# Editing a minibinder against RaiA

The starting design was an 81-residue minibinder set against a helical stretch of ribosome-associated translation inhibitor RaiA from Flavobacteriales. Every structure and binding effect described here was computed, not measured.

Target sequence: MQMQIHSIHFDADARLLEFVEHKVGKLNTFHDQIISCEVFLRVEKSDDRDNKVSEVKIHVPGADFFAKRKAPSFEAGIDEVVEAIRRQIRKQKTARLATA

Starting binder: SLSEFLEDQAEQFELSLAAIKRMKNPKPYLAQFAKVMLRNYQIFEDASAASGKEHKEALKAFEKRLDKNFDAFEALWDANQ

Co-folded model of the target and the binder:
Amino acid sequence: MQMQIHSIHFDADARLLEFVEHKVGKLNTFHDQIISCEVFLRVEKSDDRDNKVSEVKIHVPGADFFAKRKAPSFEAGIDEVVEAIRRQIRKQKTARLATA
Amino acid sequence: SLSEFLEDQAEQFELSLAAIKRMKNPKPYLAQFAKVMLRNYQIFEDASAASGKEHKEALKAFEKRLDKNFDAFEALWDANQ
């Protein structure tokens, strides 16, 4: 799996990048044909505490999975996004089995 | 209540899965049972969209049961190919 992490208009520190690589990388344990993964991190201009936006797009043969979440931290947002994508992967597999 | 509804849906799935596991030939029923699994994912999505934060624990418990149930169903599917 190839992973690209984009921090938009800010510099992500190494600890954050390692966290993202670990958490998003665990999606390989749920799908064995992930081609690539794109992660987009940005801070919205807002007084809202939930101003850290995390987006992940996963490319697999024949499909794309996508989730975006706002949270008080990128770590919390990435946790939510990874869970959302895992559910999408399982739902798609279930739908294929239901038509077999 | 939503919590009771979600628990009932998960329990019904689990009982049906146990019954299918005891069959001599479960293969003809697996695709139909996958439809039941898919319906449970749709129930989770609909309930999550409607509930906001008020039912967070019930939704999290239901999600954990769905994940366990998916793993058990997938193992049954693979064993009968």

The binder met the target with its second and third helices. At one end, binder residues E45, E63, D67 and D71 formed salt bridges to a basic patch made of target R86, R87, R90 and K91, while binder Y41, F44 and F70 lay against the patch. Binder E74 paired with target K93. Toward the other end, binder A34, M37, L38, F73 and W77 covered the less polar surface of target T94, A95, L97, A98 and A100.

Each candidate was compared with the parent sequence, meaning the best design up to that point.

## E45Y

Binder E45, on helix 2, rested against target K91 and formed a salt bridge with it. The predicted effect of E45Y on binding was a reduction. The candidate could not be placed reliably on the target, so its contacts were unknown. Tyrosine carries no charge, and losing the pairing with lysine was the likely cost.

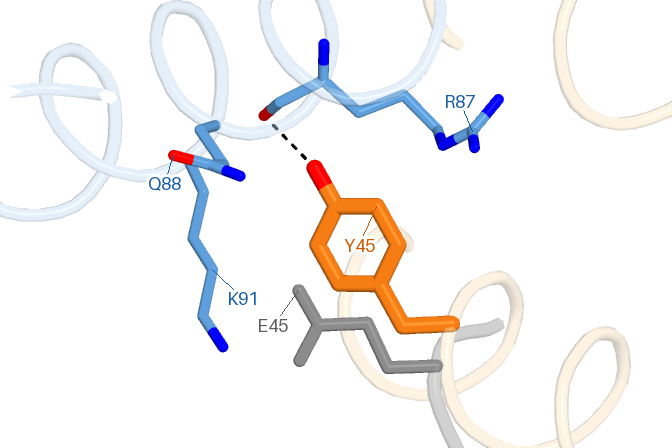
E45Y beside target R87, Q88 and K91, with the old side chain gray, the new one orange and target residues blue. Here and below, any dashes link polar atoms that lie close in one sampled model; only those that persist from model to model count as bonds in the text.

## A31P

Binder A31, on helix 2, only grazed target L97, A98 and A100. A31P was predicted to be roughly binding-neutral and was not kept. Proline grazed the same residues; elsewhere, binder F70 lost contact with target K93, and binder D67 came near the like-charged target E83. Proline often disrupts helices, but this peripheral site apparently tolerated it.

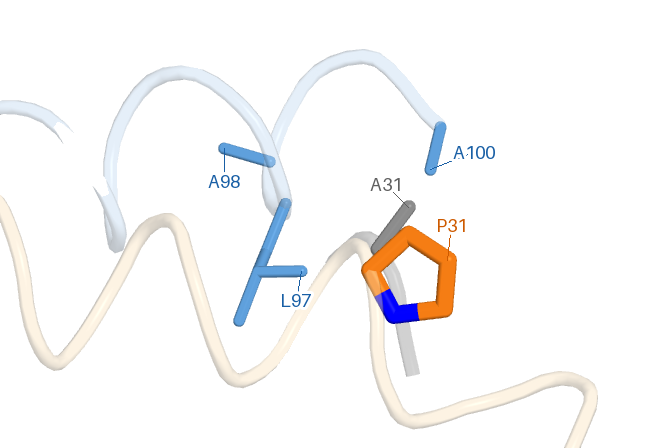
A31P with target L97, A98 and A100.

## A34H

The methyl group of binder A34, on helix 2, nestled against target L97 and A98. Checked in silico, A34H looked like a large downgrade. No dependable bound arrangement emerged. Alanine lets helices approach closely, and a histidine ring probably needed more room than this site offered.

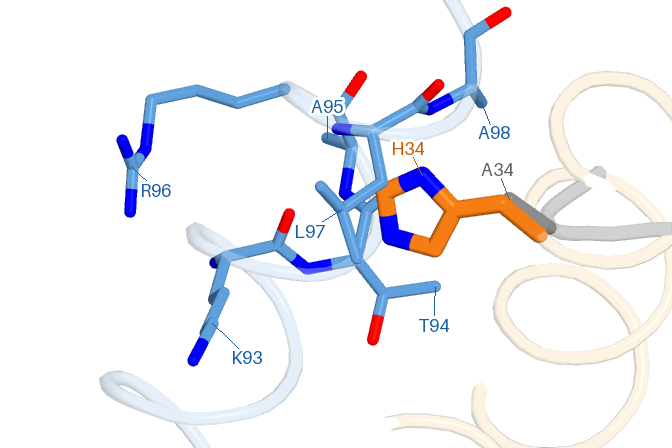
A34H laid onto the parent sequence's pose, with target K93 through A98.

## L38I

Binder L38, on helix 2, lay against target T94 and A95. In a word, the prediction for L38I was worse. Its position on the target was uncertain. Isoleucine is as large as leucine but branches nearer the backbone, which suggested that shape mattered here as well as hydrophobicity.

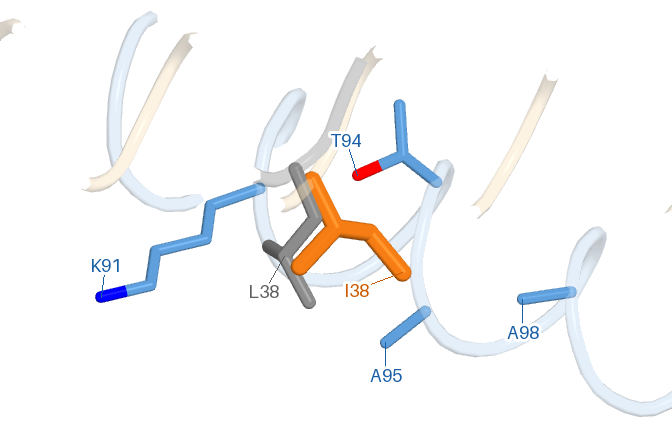
L38I with target K91, T94, A95 and A98.

## A31E

This edit put a negative charge where binder A31 brushed target L97, A98 and A100. The model said A31E weakened the interface, and it offered no trustworthy complex. Those nonpolar neighbors could give a carboxylate no charged partner, which may have contributed.

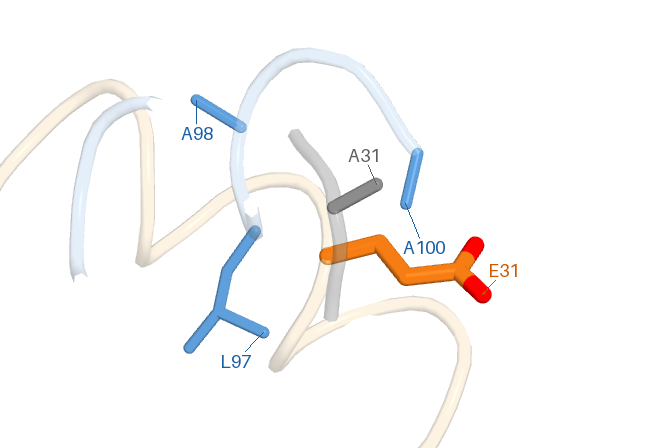
A31E with target L97, A98 and A100.

## D71Y

Binder D71, on helix 3, formed a salt bridge with target R90. Judged against the parent sequence, the computed effect of D71Y was a reduction in binding. The new contacts could not be established. A ring can stack on arginine, but here it apparently could not make up for the lost charge pair.

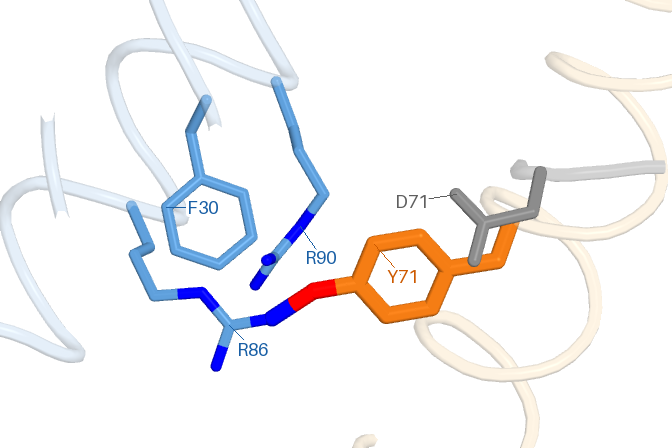
D71Y with target F30, R86 and R90.

## D67L

Binder D67, on helix 3, made salt bridges to target R86 and R90 and leaned against the latter. D67L was a predicted loss for binding, with no convincing placement. Leucine resembles aspartate in outline, so the likely problem was removing a negative charge shared by neighboring arginines.

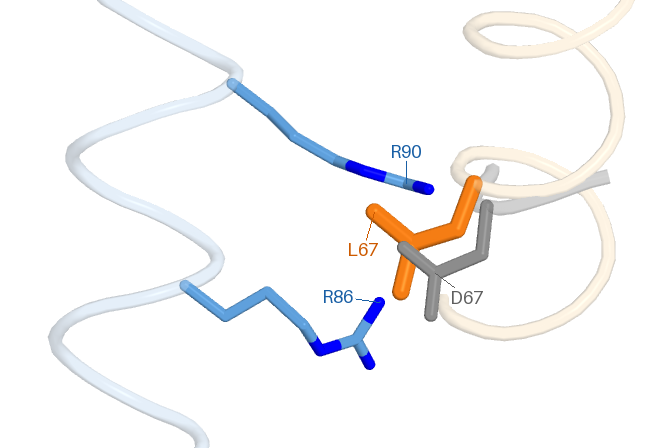
D67L laid onto the parent sequence's pose, with target R86 and R90.

## F44R

The ring of binder F44, on helix 2, rested on target R87. Checked computationally, F44R looked like a downgrade, and the bound geometry was unresolved. The edit probably both removed a useful flat surface and brought a repelling positive charge to the basic patch.

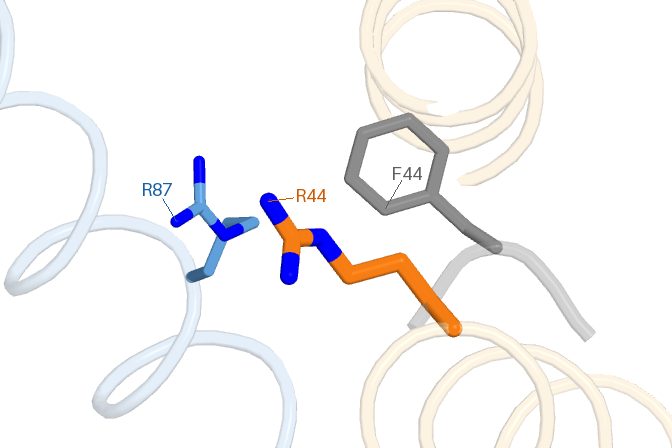
F44R with target R87.

## F44Y

This edit added a hydroxyl to the same binder ring over target R87. In the F44Y candidate, the modelled interaction was strengthened, and it became the parent sequence. Y44 still lay against R87, although binder F70 and E74 no longer sat snugly against target K93, nor binder F73 against target L97. A polar ring may suit arginine better, but the contacts alone did not explain the gain.

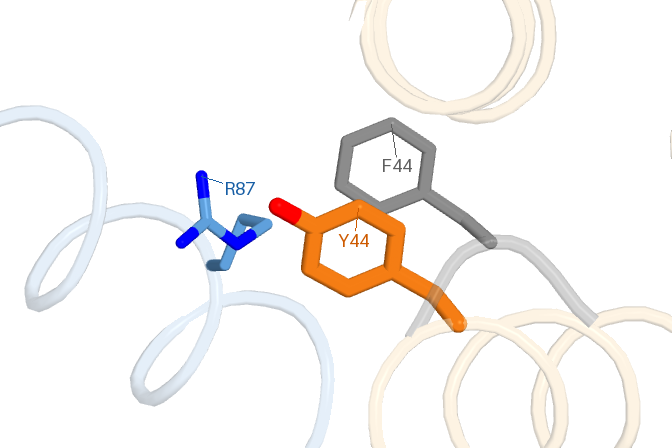
F44Y with target R87.

## F70Y

Binder F70, on helix 3, lay along target R90. Summed up in a word, the forecast for F70Y was neutral, and the edit was not carried forward. Y70 kept that contact, and binder F73 settled back against target L97. The shared ring seemed to do the work, with little added by the hydroxyl.

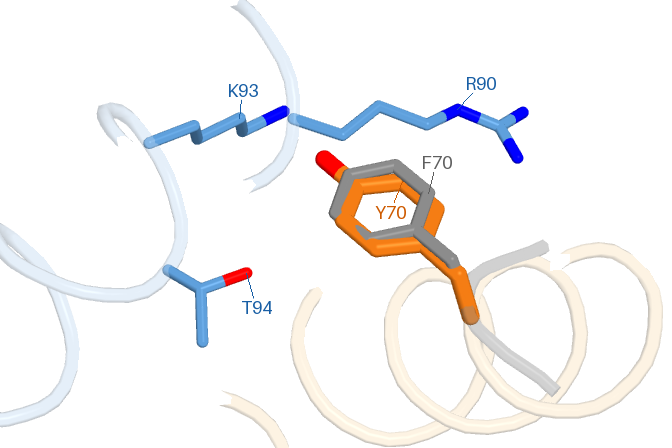
F70Y with target R90, K93 and T94.

## F73I

In the parent sequence, binder F73, on helix 3, made only glancing contact with target L97. According to the model, F73I weakened the interface, leaving no reliable structure to inspect. So light a contact did not readily explain the loss; the ring may also have supported the binder's own fold.

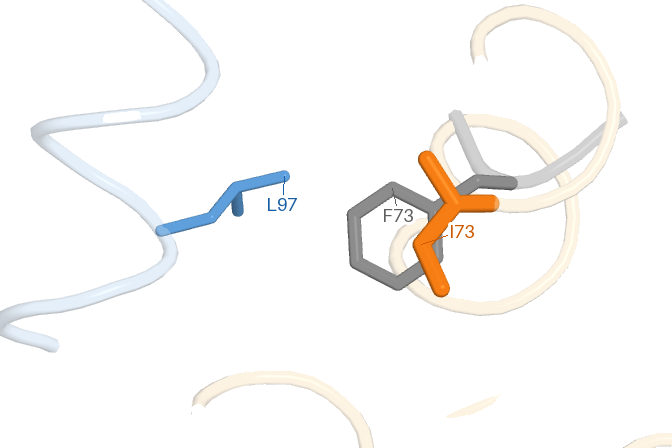
F73I with target L97.

## A31L on the F44Y background

Binder A31 now skimmed just target L97 and A98. The predicted effect of A31L on binding was a large reduction, and the candidate found no well-defined seat. Crowding by the longer side chain was possible, but alanine's faint contacts gave little explanation for so large a drop.

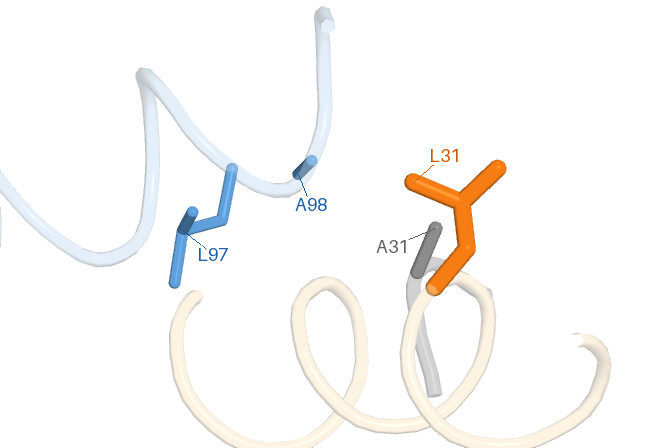
A31L with target L97 and A98.

## E63D

Binder E63, on helix 3, touched target R87 and formed a salt bridge with it, while lying near the like-charged target E83. E63D was a large predicted gain for binding and joined F44Y in the parent sequence. D63 kept all those relationships, including the proximity to E83, and binder Y44 gained a hydrogen bond to R87. The shorter acid may have held the arginine where the tyrosine hydroxyl could reach it.

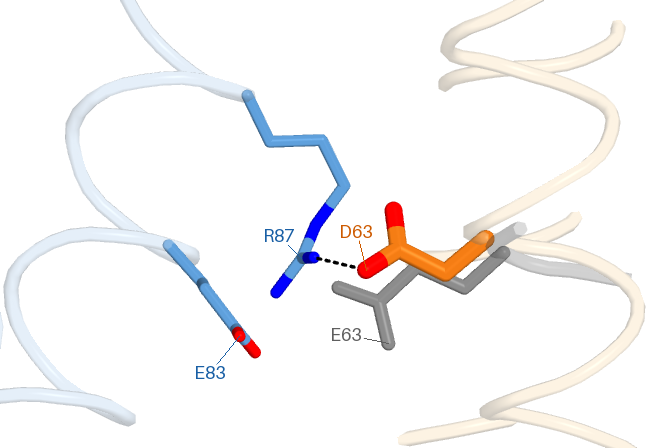
E63D with target E83 and R87.

## M37L

Binder M37, on helix 2, sat against target T94. Checked in silico, M37L looked like an upgrade, and it too was carried forward. L37 touched the same threonine, so no new partner accounted for the result. Leucine is less flexible than methionine and may have given up less freedom on binding.

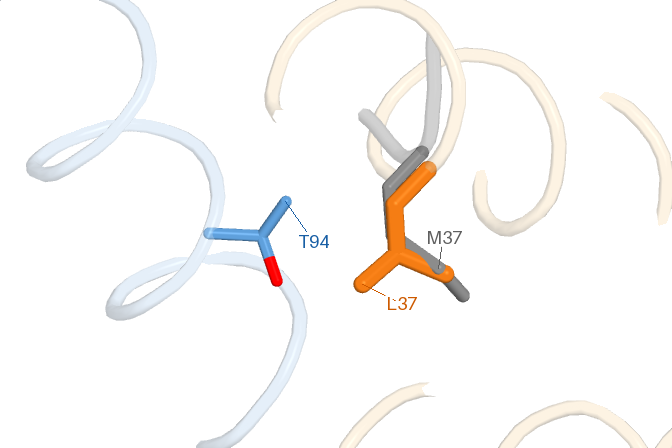
M37L with target T94.

## A31L on the M37L/F44Y/E63D background

Here binder A31 lightly touched target L97, A98 and A100. In this A31L candidate, the predicted interaction was about preserved, and the parent sequence stayed unchanged. L31 settled against A98, while binder W77 lost its contact with A100, perhaps an even trade. The contrast with the earlier A31L candidate suggested that an edit's effect could depend on the rest of the sequence.

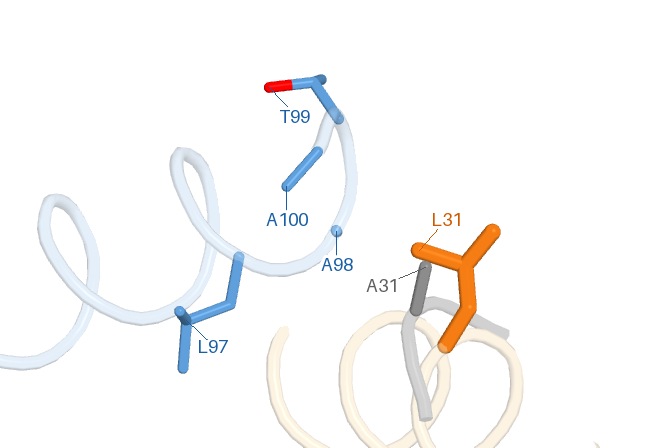
A31L with target L97, A98, T99 and A100.

## D63Q

Binder D63 by now formed salt bridges with both target R86 and R87, still near target E83. In the D63Q candidate, the computed interaction was weakened. Q63 stayed against R87 and hydrogen-bonded to it and to E83, but the salt bridges were gone. Binder Y44 also lost its hydrogen bond to R87, binder Y41 its contact with R87, and binder D67 its close fit against R86. Attraction to the arginines apparently outweighed any repulsion from E83.

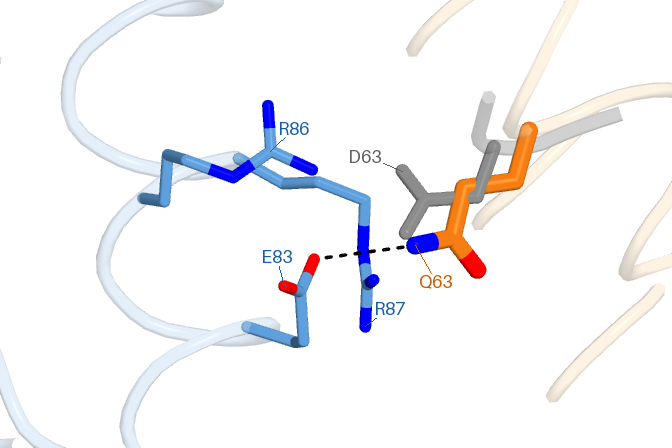
D63Q with target E83, R86 and R87.

## M37L/F44Y/E63D

The best design of the series carried M37L/F44Y/E63D. It ranked far above the start in the predictions, and its interface was modelled with confidence.

Final binder: SLSEFLEDQAEQFELSLAAIKRMKNPKPYLAQFAKVLLRNYQIYEDASAASGKEHKEALKAFDKRLDKNFDAFEALWDANQ

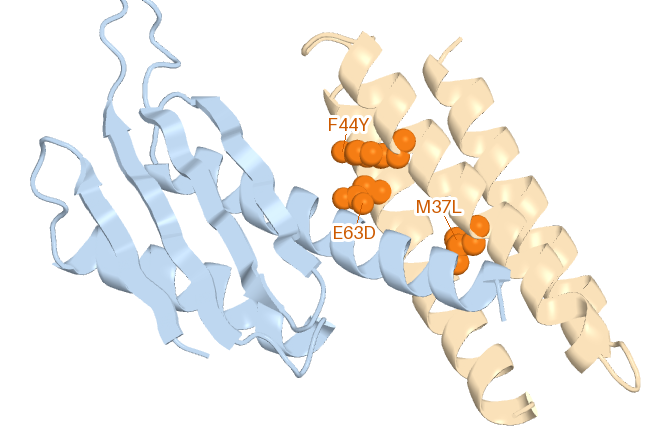
The whole final complex, with the target pale blue, the binder pale orange and side chains that differ from the start as orange spheres.

## What this target wants from a binder

The predictions favored acids facing the target's basic patch: binder E45 for target K91, and binder D63, D67 and D71 for target R86, R87 and R90. Every uncharged replacement tried at these positions fared worse, and at 63 aspartate did far better than glutamate.

They also favored aromatic rings along those basic side chains. Tyrosine was the best tried at binder position 44, where it ultimately hydrogen-bonded to target R87, while phenylalanine or tyrosine served at 70. Binder Y41 lay against the patch too but was never varied.

Opposite target T94 through A100, the preference was for well-fitted nonpolar residues: a small alanine at binder position 34, leucines at 37 and 38, and phenylalanine at 73. The unedited binder K35 and W77 completed this surface. Position 31 offered no gain over alanine.

The changes to avoid, by these predictions, were removing the acids, placing a positive charge at 44, adding bulk at 34, using isoleucine at 38 or 73, and putting glutamate or, depending on the background, leucine at 31.